Designing a minibinder against an archaeal NUDIX hydrolase

An asparagine stands out on one strand of this target, a polar side chain between a leucine and an isoleucine. The target is a NUDIX hydrolase, or possibly one domain of it, from a Candidatus Woesearchaeota archaeon, and the binder is a helical protein of 93 residues. All structures and binding changes here are computed predictions, not laboratory observations.

Target sequence: MENNKFGLGVIVCIFNRDFSKIFLLKRNKAKRDLNKADWGNPGGRVEWGEKLAEACVREVKEESGIDLDPKQLKLLNIKEITENPIAPTVHFLQFIYVAKIDPIEKIILNEESEEYGWFNLKELPDKTLDPKEDLIKLSIVAKKKFSEDEN

Starting binder: MSEESKTPSEILEEAVEAVVKFFKENGLEEFLREQAPWEYPDLSEEEREKVEEERMLAVLALLFAIMFGIDDEEELRKLAEEAKKKLMEESEE

Predicted complex (target, then binder):
């Protein structure tokens, strides 16, 4: 089994209850690439034997201290990532989950992030890992998905 | 290293079962079936079913490539078709 080139990843787009704000983490200096975005959603690699929702809960807890219930998660997209801007040495299948939470939870960052924020989708920070338009589109999709479930 | 001690047929059967299990445990079949109406609202029901199948086969093929390091396109396609067939059989029972 080959390591490091291939992977399954998750990200968790965490919104407030009315989907007007998104929770983002600012990567520490050691993890930022040249000319690259600083702000991104919580997430990381799926570990062997781990279900996708378990990976989401673990990564969010490790990176932000937020305790998510797997029932709070909805899968919204699956993306193939075959390029990073520097080299095609990473091949990920990325699962994009969404959650909505009350923003009063205490945030405890790990060593991977130096800052966090709840950003109004109309005032997103300048350097986001995903295009701002995609984050806005995702919030609209997520809001609709949650209202359809009514639970 | 030691993973190569199994016969090629045994390795492939284990890969198919692992990918099928991953699909079922994470609800990926149901998600992909629901995705097409959302992303392609102008398509007919028949066209949506085709898009769903093509996307499912693509995700399955990528899982084989990622989880088992398979890089032959024709082999990936065959494995994806076999996994899809197993998913259909198990959902009928």

Each design mutates the parent sequence, meaning the best binder so far. Mutations always refer to the binder.

Problem: What does L62Q, in helix 3, do to the starting binder?

Solution: Predicted binding is stronger. Leu62 lies against target Glu80, His91 and Leu93, whereas glutamine keeps only Leu93, and binder Gln35 gains a hydrogen bond to target Asn77. An amide may suit this partly polar patch better than leucine does. L62Q enters the parent sequence.

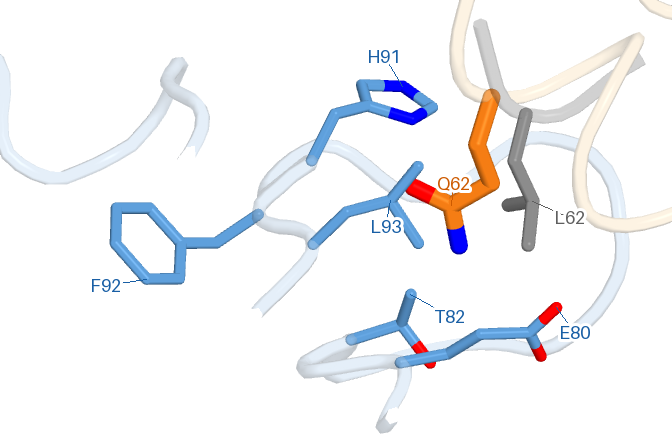
L62Q near target Glu80, His91 and Leu93, with the old side chain gray, the new one orange and target residues blue. These views use one predicted model apiece and draw its polar contacts as dashes; the text counts only contacts that most of the models share.

Problem: How does E25D/W38I/A58K/I66V compare with the new parent?

Solution: Computed binding is about level, so the parent stays. Ile38 loses the tryptophan's contact with target Val141, and the shorter Val66 keeps target Gly7 and Leu8 but gives up His91, Phe92 and Leu93. Binder residues 25 and 58 contribute little contact before or after. The contacts do not explain why these losses are tolerated.

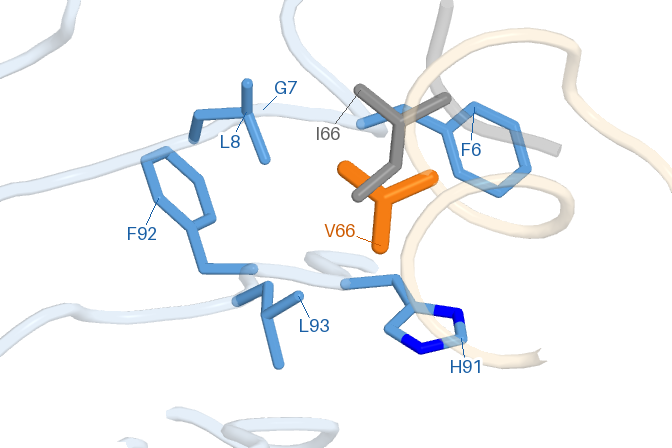
I66V beside target Gly7, Leu8, His91, Phe92 and Leu93.

Problem: What happens with L32F in helix 2?

Solution: Predicted binding hardly moves, and the mutation is not kept. Either hydrophobic side chain rests on target Ile78, so the larger ring finds no new partner. Binder Gln35 loses its hydrogen bond to target Asn77 with no evident net cost.

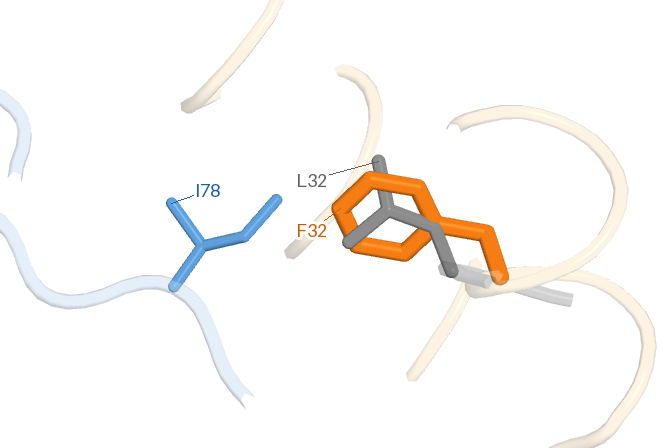
L32F beside target Ile78.

Problem: What follows from N26D/Q35F/A58E/V59G?

Solution: Computed binding drops sharply, and the design is set aside with no reliable model of the complex. In the parent, Asn26 in helix 1 hydrogen-bonds to the backbone of target Leu52, and Gln35 to target Asn77. Neither replacement side chain can normally donate a hydrogen bond, and glycine may loosen helix 3, but the causes cannot be separated.

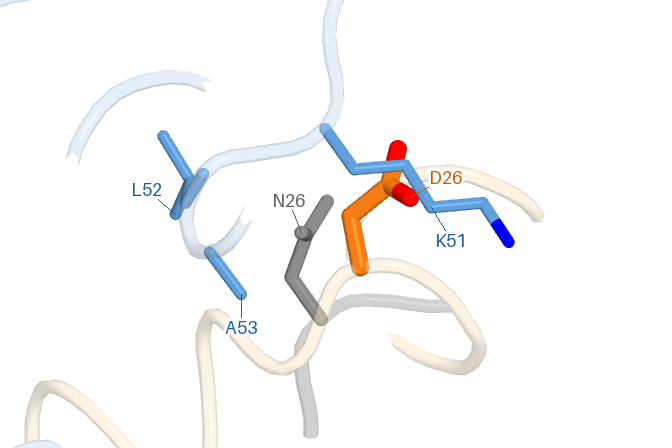
N26D, overlaid on the parent's pose, near target Lys51, Leu52 and Ala53.

Problem: What does W38I do alone, in the loop after helix 2?

Solution: Predicted binding is weaker, so Trp38 stays. The contact with target Val141 disappears, as do binder Leu32's contact with target Ile78 and the hydrogen bonds from binder Gln35 and Arg55 to target Asn77 and the Ile78 backbone. The broad indole probably reaches a surface that isoleucine cannot. Its earlier companion mutations may have masked the cost.

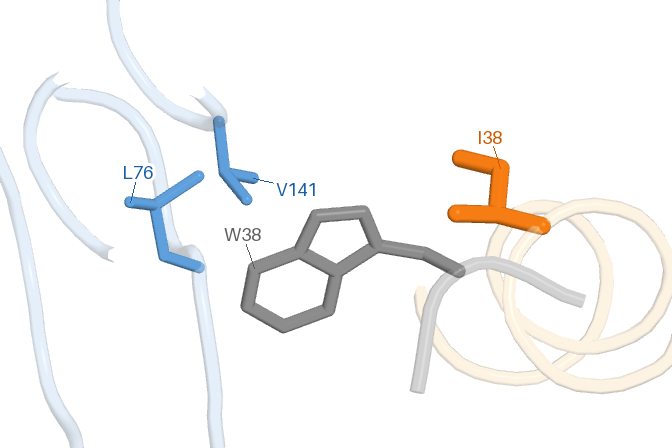
W38I near target Leu76 and Val141.

Problem: How does L28V/A58D/Q62Y/A65K fare?

Solution: It is dropped, with much weaker predicted binding and an uncertain placement. The parent's Leu28 touches target Phe95, while Gln62 and Ala65 meet target Leu93 and His91. Valine shortens the first contact's reach, and tyrosine and lysine may crowd the others, though none is tested alone.

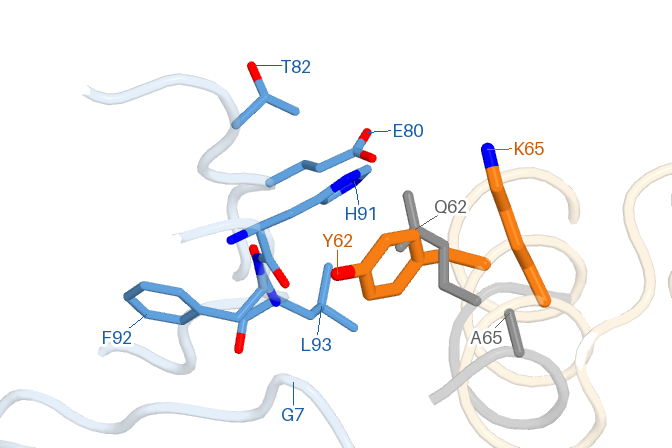
Q62Y and A65K near target Glu80, His91 and Leu93.

Problem: What is the effect of Q35Y/Q62S/I66M/M67I?

Solution: Computed binding goes down, and the parent stands. Ser62 adds hydrogen bonds to target Glu80 and His91, but Tyr35 loses the one to Asn77. Met66 no longer meets target Gly7 or Phe92, Ile67 makes no lasting contact, and binder Phe22 leaves target Leu8. New hydrogen bonds do not guarantee a net gain.

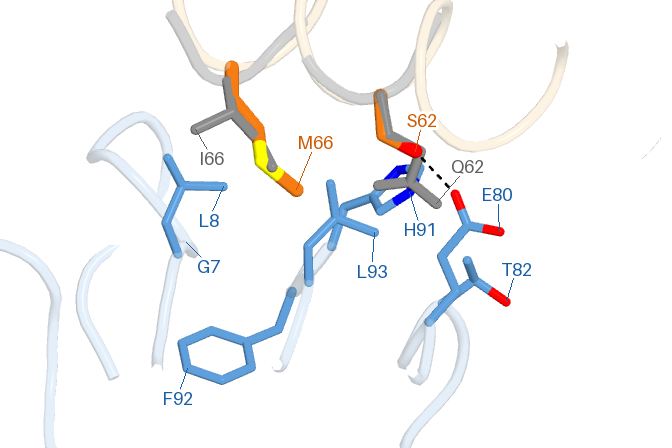
I66M and Q62S near target Leu8, Glu80, His91 and Leu93.

Problem: Where does N26E/R55L/L63Y/R77W lead?

Solution: Predicted binding is far weaker, with no dependable complex, and nothing is kept. Binder Arg77 has no steady target partner, but the other positions do. Asn26 loses its amide, and Leu55 cannot reproduce arginine's hydrogen bonds to target Asn77 and the Ile78 backbone. Tyr63 brings a bulky, partly polar ring to where leucine meets target Leu8 and Leu93. Any of these could contribute.

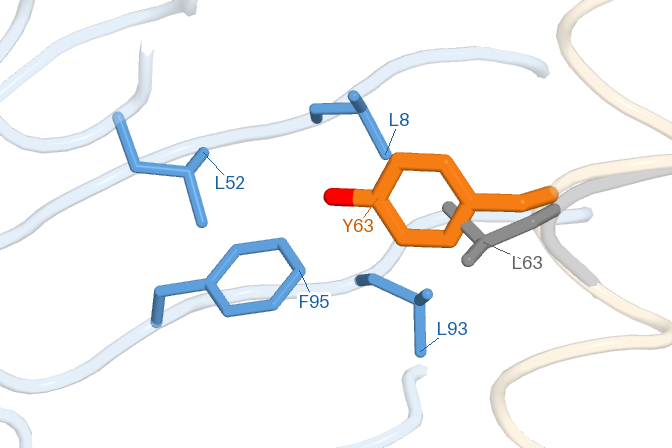
L63Y, overlaid on the parent's pose, near target Leu8, Leu52, Leu93 and Phe95.

Problem: What comes of E25M/F31Y/E34W/A58V?

Solution: Computed binding falls, leaving the parent in place. Met25 leans on target Lys51, and Tyr31 keeps the ring's contacts along target Leu75 to Ile78 while adding a hydrogen bond to the Ile78 backbone. Trp34 reaches target Leu76, Val141 and Lys145, but sacrifices glutamate's salt bridge with Lys145. Binder Gln35 and Arg55 also lose their hydrogen bonds to target Asn77. These polar losses may outweigh the added contacts.

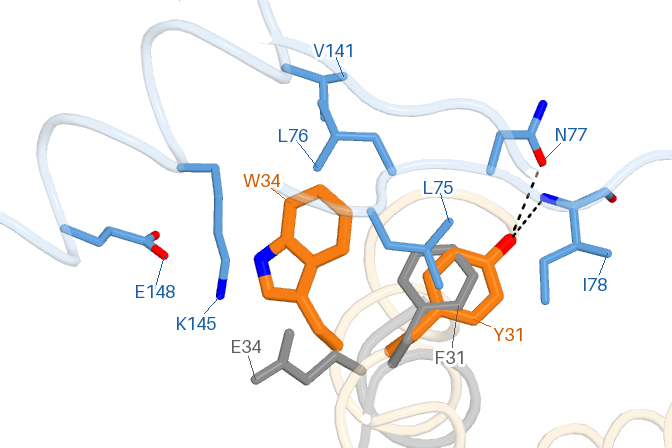
F31Y and E34W near target Leu75 to Ile78, Val141 and Lys145.

Problem: What does L28P do in helix 2?

Solution: Computed binding plunges, and Leu28 is retained. The variant cannot be placed with confidence. Proline lacks both leucine's reach toward target Phe95 and a backbone NH, so it may cost a hydrophobic contact and distort the helix.

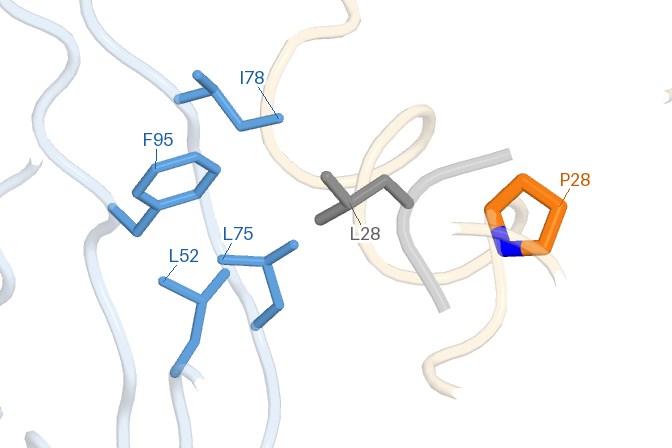
L28P, overlaid on the parent's pose, near target Leu52, Ile78 and Phe95.

Problem: How does the binder respond to N26Y in helix 1?

Solution: Predicted binding is much weaker, the pose is uncertain, and the mutation is discarded. This design isolates Asn26, which both touches target Leu52 and hydrogen-bonds to its backbone. A compact, neutral amide probably fits there in a way that a large ring cannot.

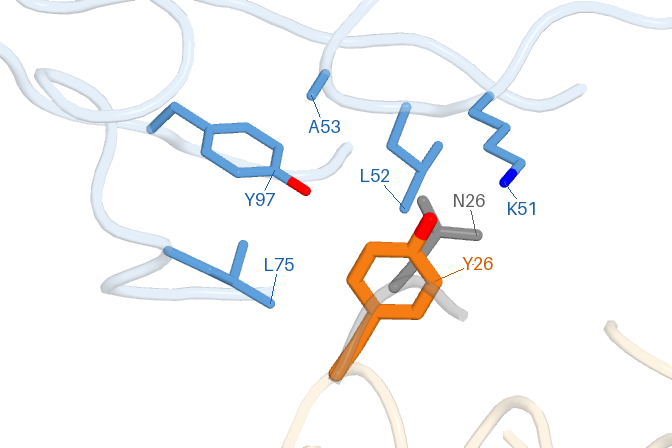
N26Y near target Lys51, Leu52 and Ala53.

Problem: What results from N26P/F31L/R55K/I66N?

Solution: Computed binding goes down steeply, with no trustworthy pose, so the parent continues. Proline removes the amide that bonds to target Leu52, and Leu31 offers less surface to target Leu75 through Ile78. Lys55 keeps arginine's charge without its branched hydrogen-bonding group, and Asn66 is polar where isoleucine meets target Leu8 and Leu93. The individual costs are unknown.

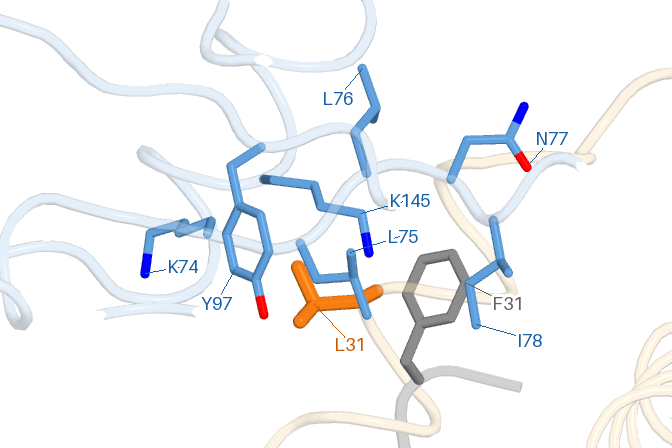
F31L, overlaid on the parent's pose, along target Leu75 to Ile78.

Problem: What is the outcome of A65P in helix 3?

Solution: Predicted binding weakens, and Ala65 stays. The residue's partner shifts from target His91 to Phe6. Binder Trp38 gains target Glu148, while binder Leu32 and Gln35 lose target Ile78 and Asn77. Such distant changes suggest that proline bends the helix and shifts the binder.

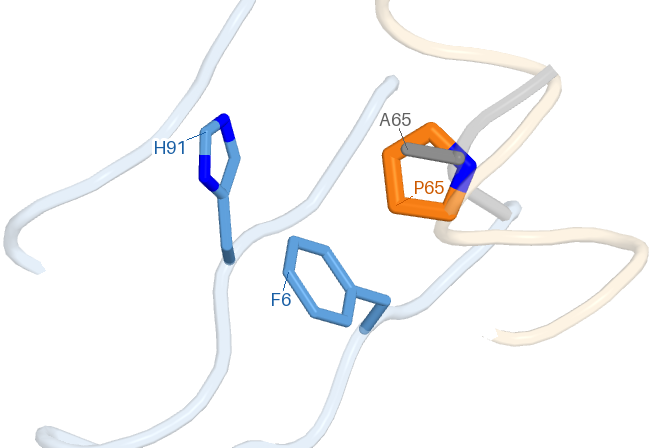
A65P near target Phe6 and His91.

Problem: How does F22V/L63P/M67R/E73A compare?

Solution: Far weaker predicted binding rules it out, and its placement is unreliable. Binder Phe22 and Leu63 cover target Leu8, Leu52 and Leu93 in the parent. Shrinking one and putting proline into helix 3 at the other plausibly undoes this hydrophobic patch. Binder Met67 and Glu73 make little or no contact, though their mutations could also matter.

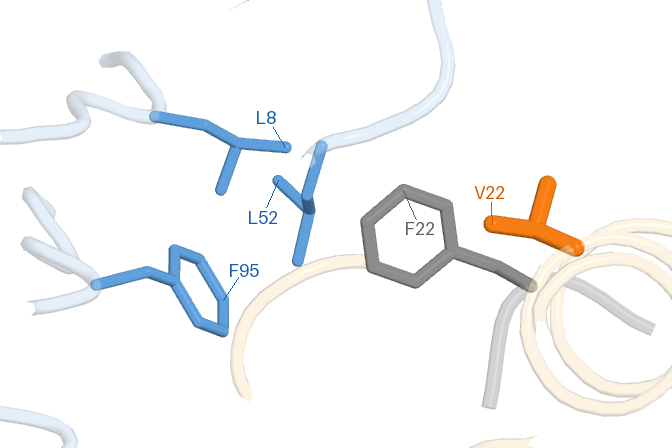
F22V, overlaid on the parent's pose, near target Leu8, Leu52 and Phe95.

Problem: What does E25D/Q35G/V59L/D71R bring?

Solution: Computed binding goes up, and all four mutations join the parent sequence. In helix 3, Leu59 settles against target Ile78, which valine only grazes. Gly35 gives up the hydrogen bond to target Asn77, but binder Ala36 and Trp38 now contact that residue, perhaps because glycine lets the loop rearrange. Binder Phe22 gains target Phe95 as Leu28 leaves it, and Leu32 leaves target Ile78. Asp25 only brushes target Lys51, and Arg71 has no steady partner. No single mutation can claim the gain.

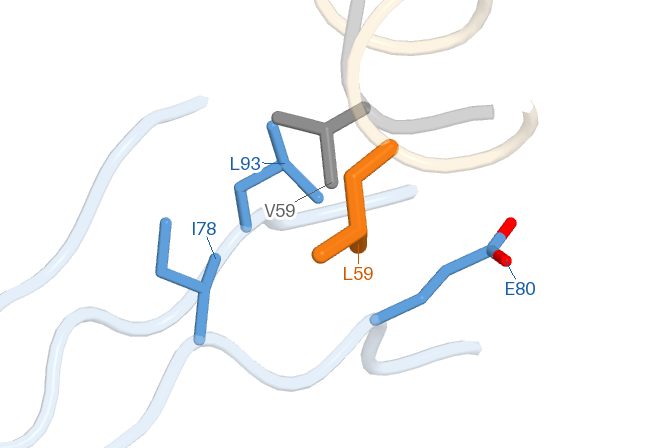
V59L near target Ile78, Glu80 and Leu93.

Problem: What does L12R in helix 1 do to this parent?

Solution: Predicted binding is essentially unchanged, and the parent is kept. Neither side chain makes lasting contact with the target, which probably explains why the added charge matters so little.

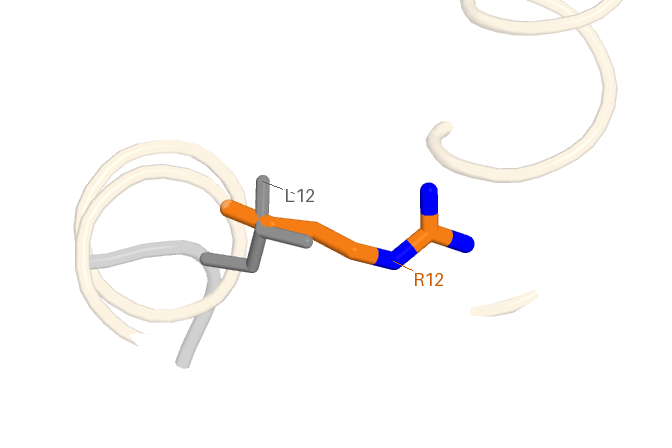
L12R, with no target residue close enough to draw.

The best design overall is E25D/Q35G/V59L/L62Q/D71R, with a confidently modelled interface and much stronger predicted binding than the starting binder.

Final binder: MSEESKTPSEILEEAVEAVVKFFKDNGLEEFLREGAPWEYPDLSEEEREKVEEERMLALLAQLFAIMFGIRDEEELRKLAEEAKKKLMEESEE

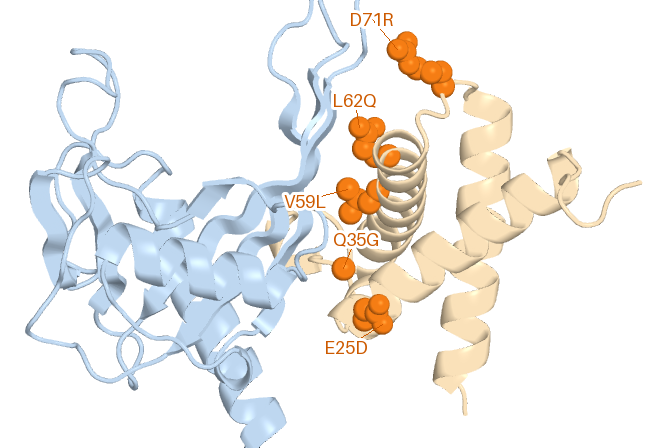
The final complex, with the target pale blue, the binder pale orange and side chains that differ from the start as orange spheres.

The predictions favor a hydrophobic face with well-placed polar groups. Binder Phe22, Leu28, Leu63 and Ile66 cover the target patch of Leu8, Leu52, Leu93 and Phe95, while Phe31 and Leu59 meet the strand carrying target Ile78. Binder position 38 favors a large aromatic, with tryptophan spanning target Leu76, Asn77, Lys137, Leu138 and Val141.

Among polar residues, the predictions favor asparagine at binder position 26 for the target Leu52 backbone, and glutamine over leucine at 62, where it hydrogen-bonds to target His91 in the final model. Binder Arg55 bonds to target Asn77 and the Ile78 backbone, and binder Glu39 bonds to Asn77 and forms salt bridges with target Lys79 and Lys137, although neither is tested alone. The predictions argue against replacing Asn26, shrinking Trp38 or putting proline into the contacting helices.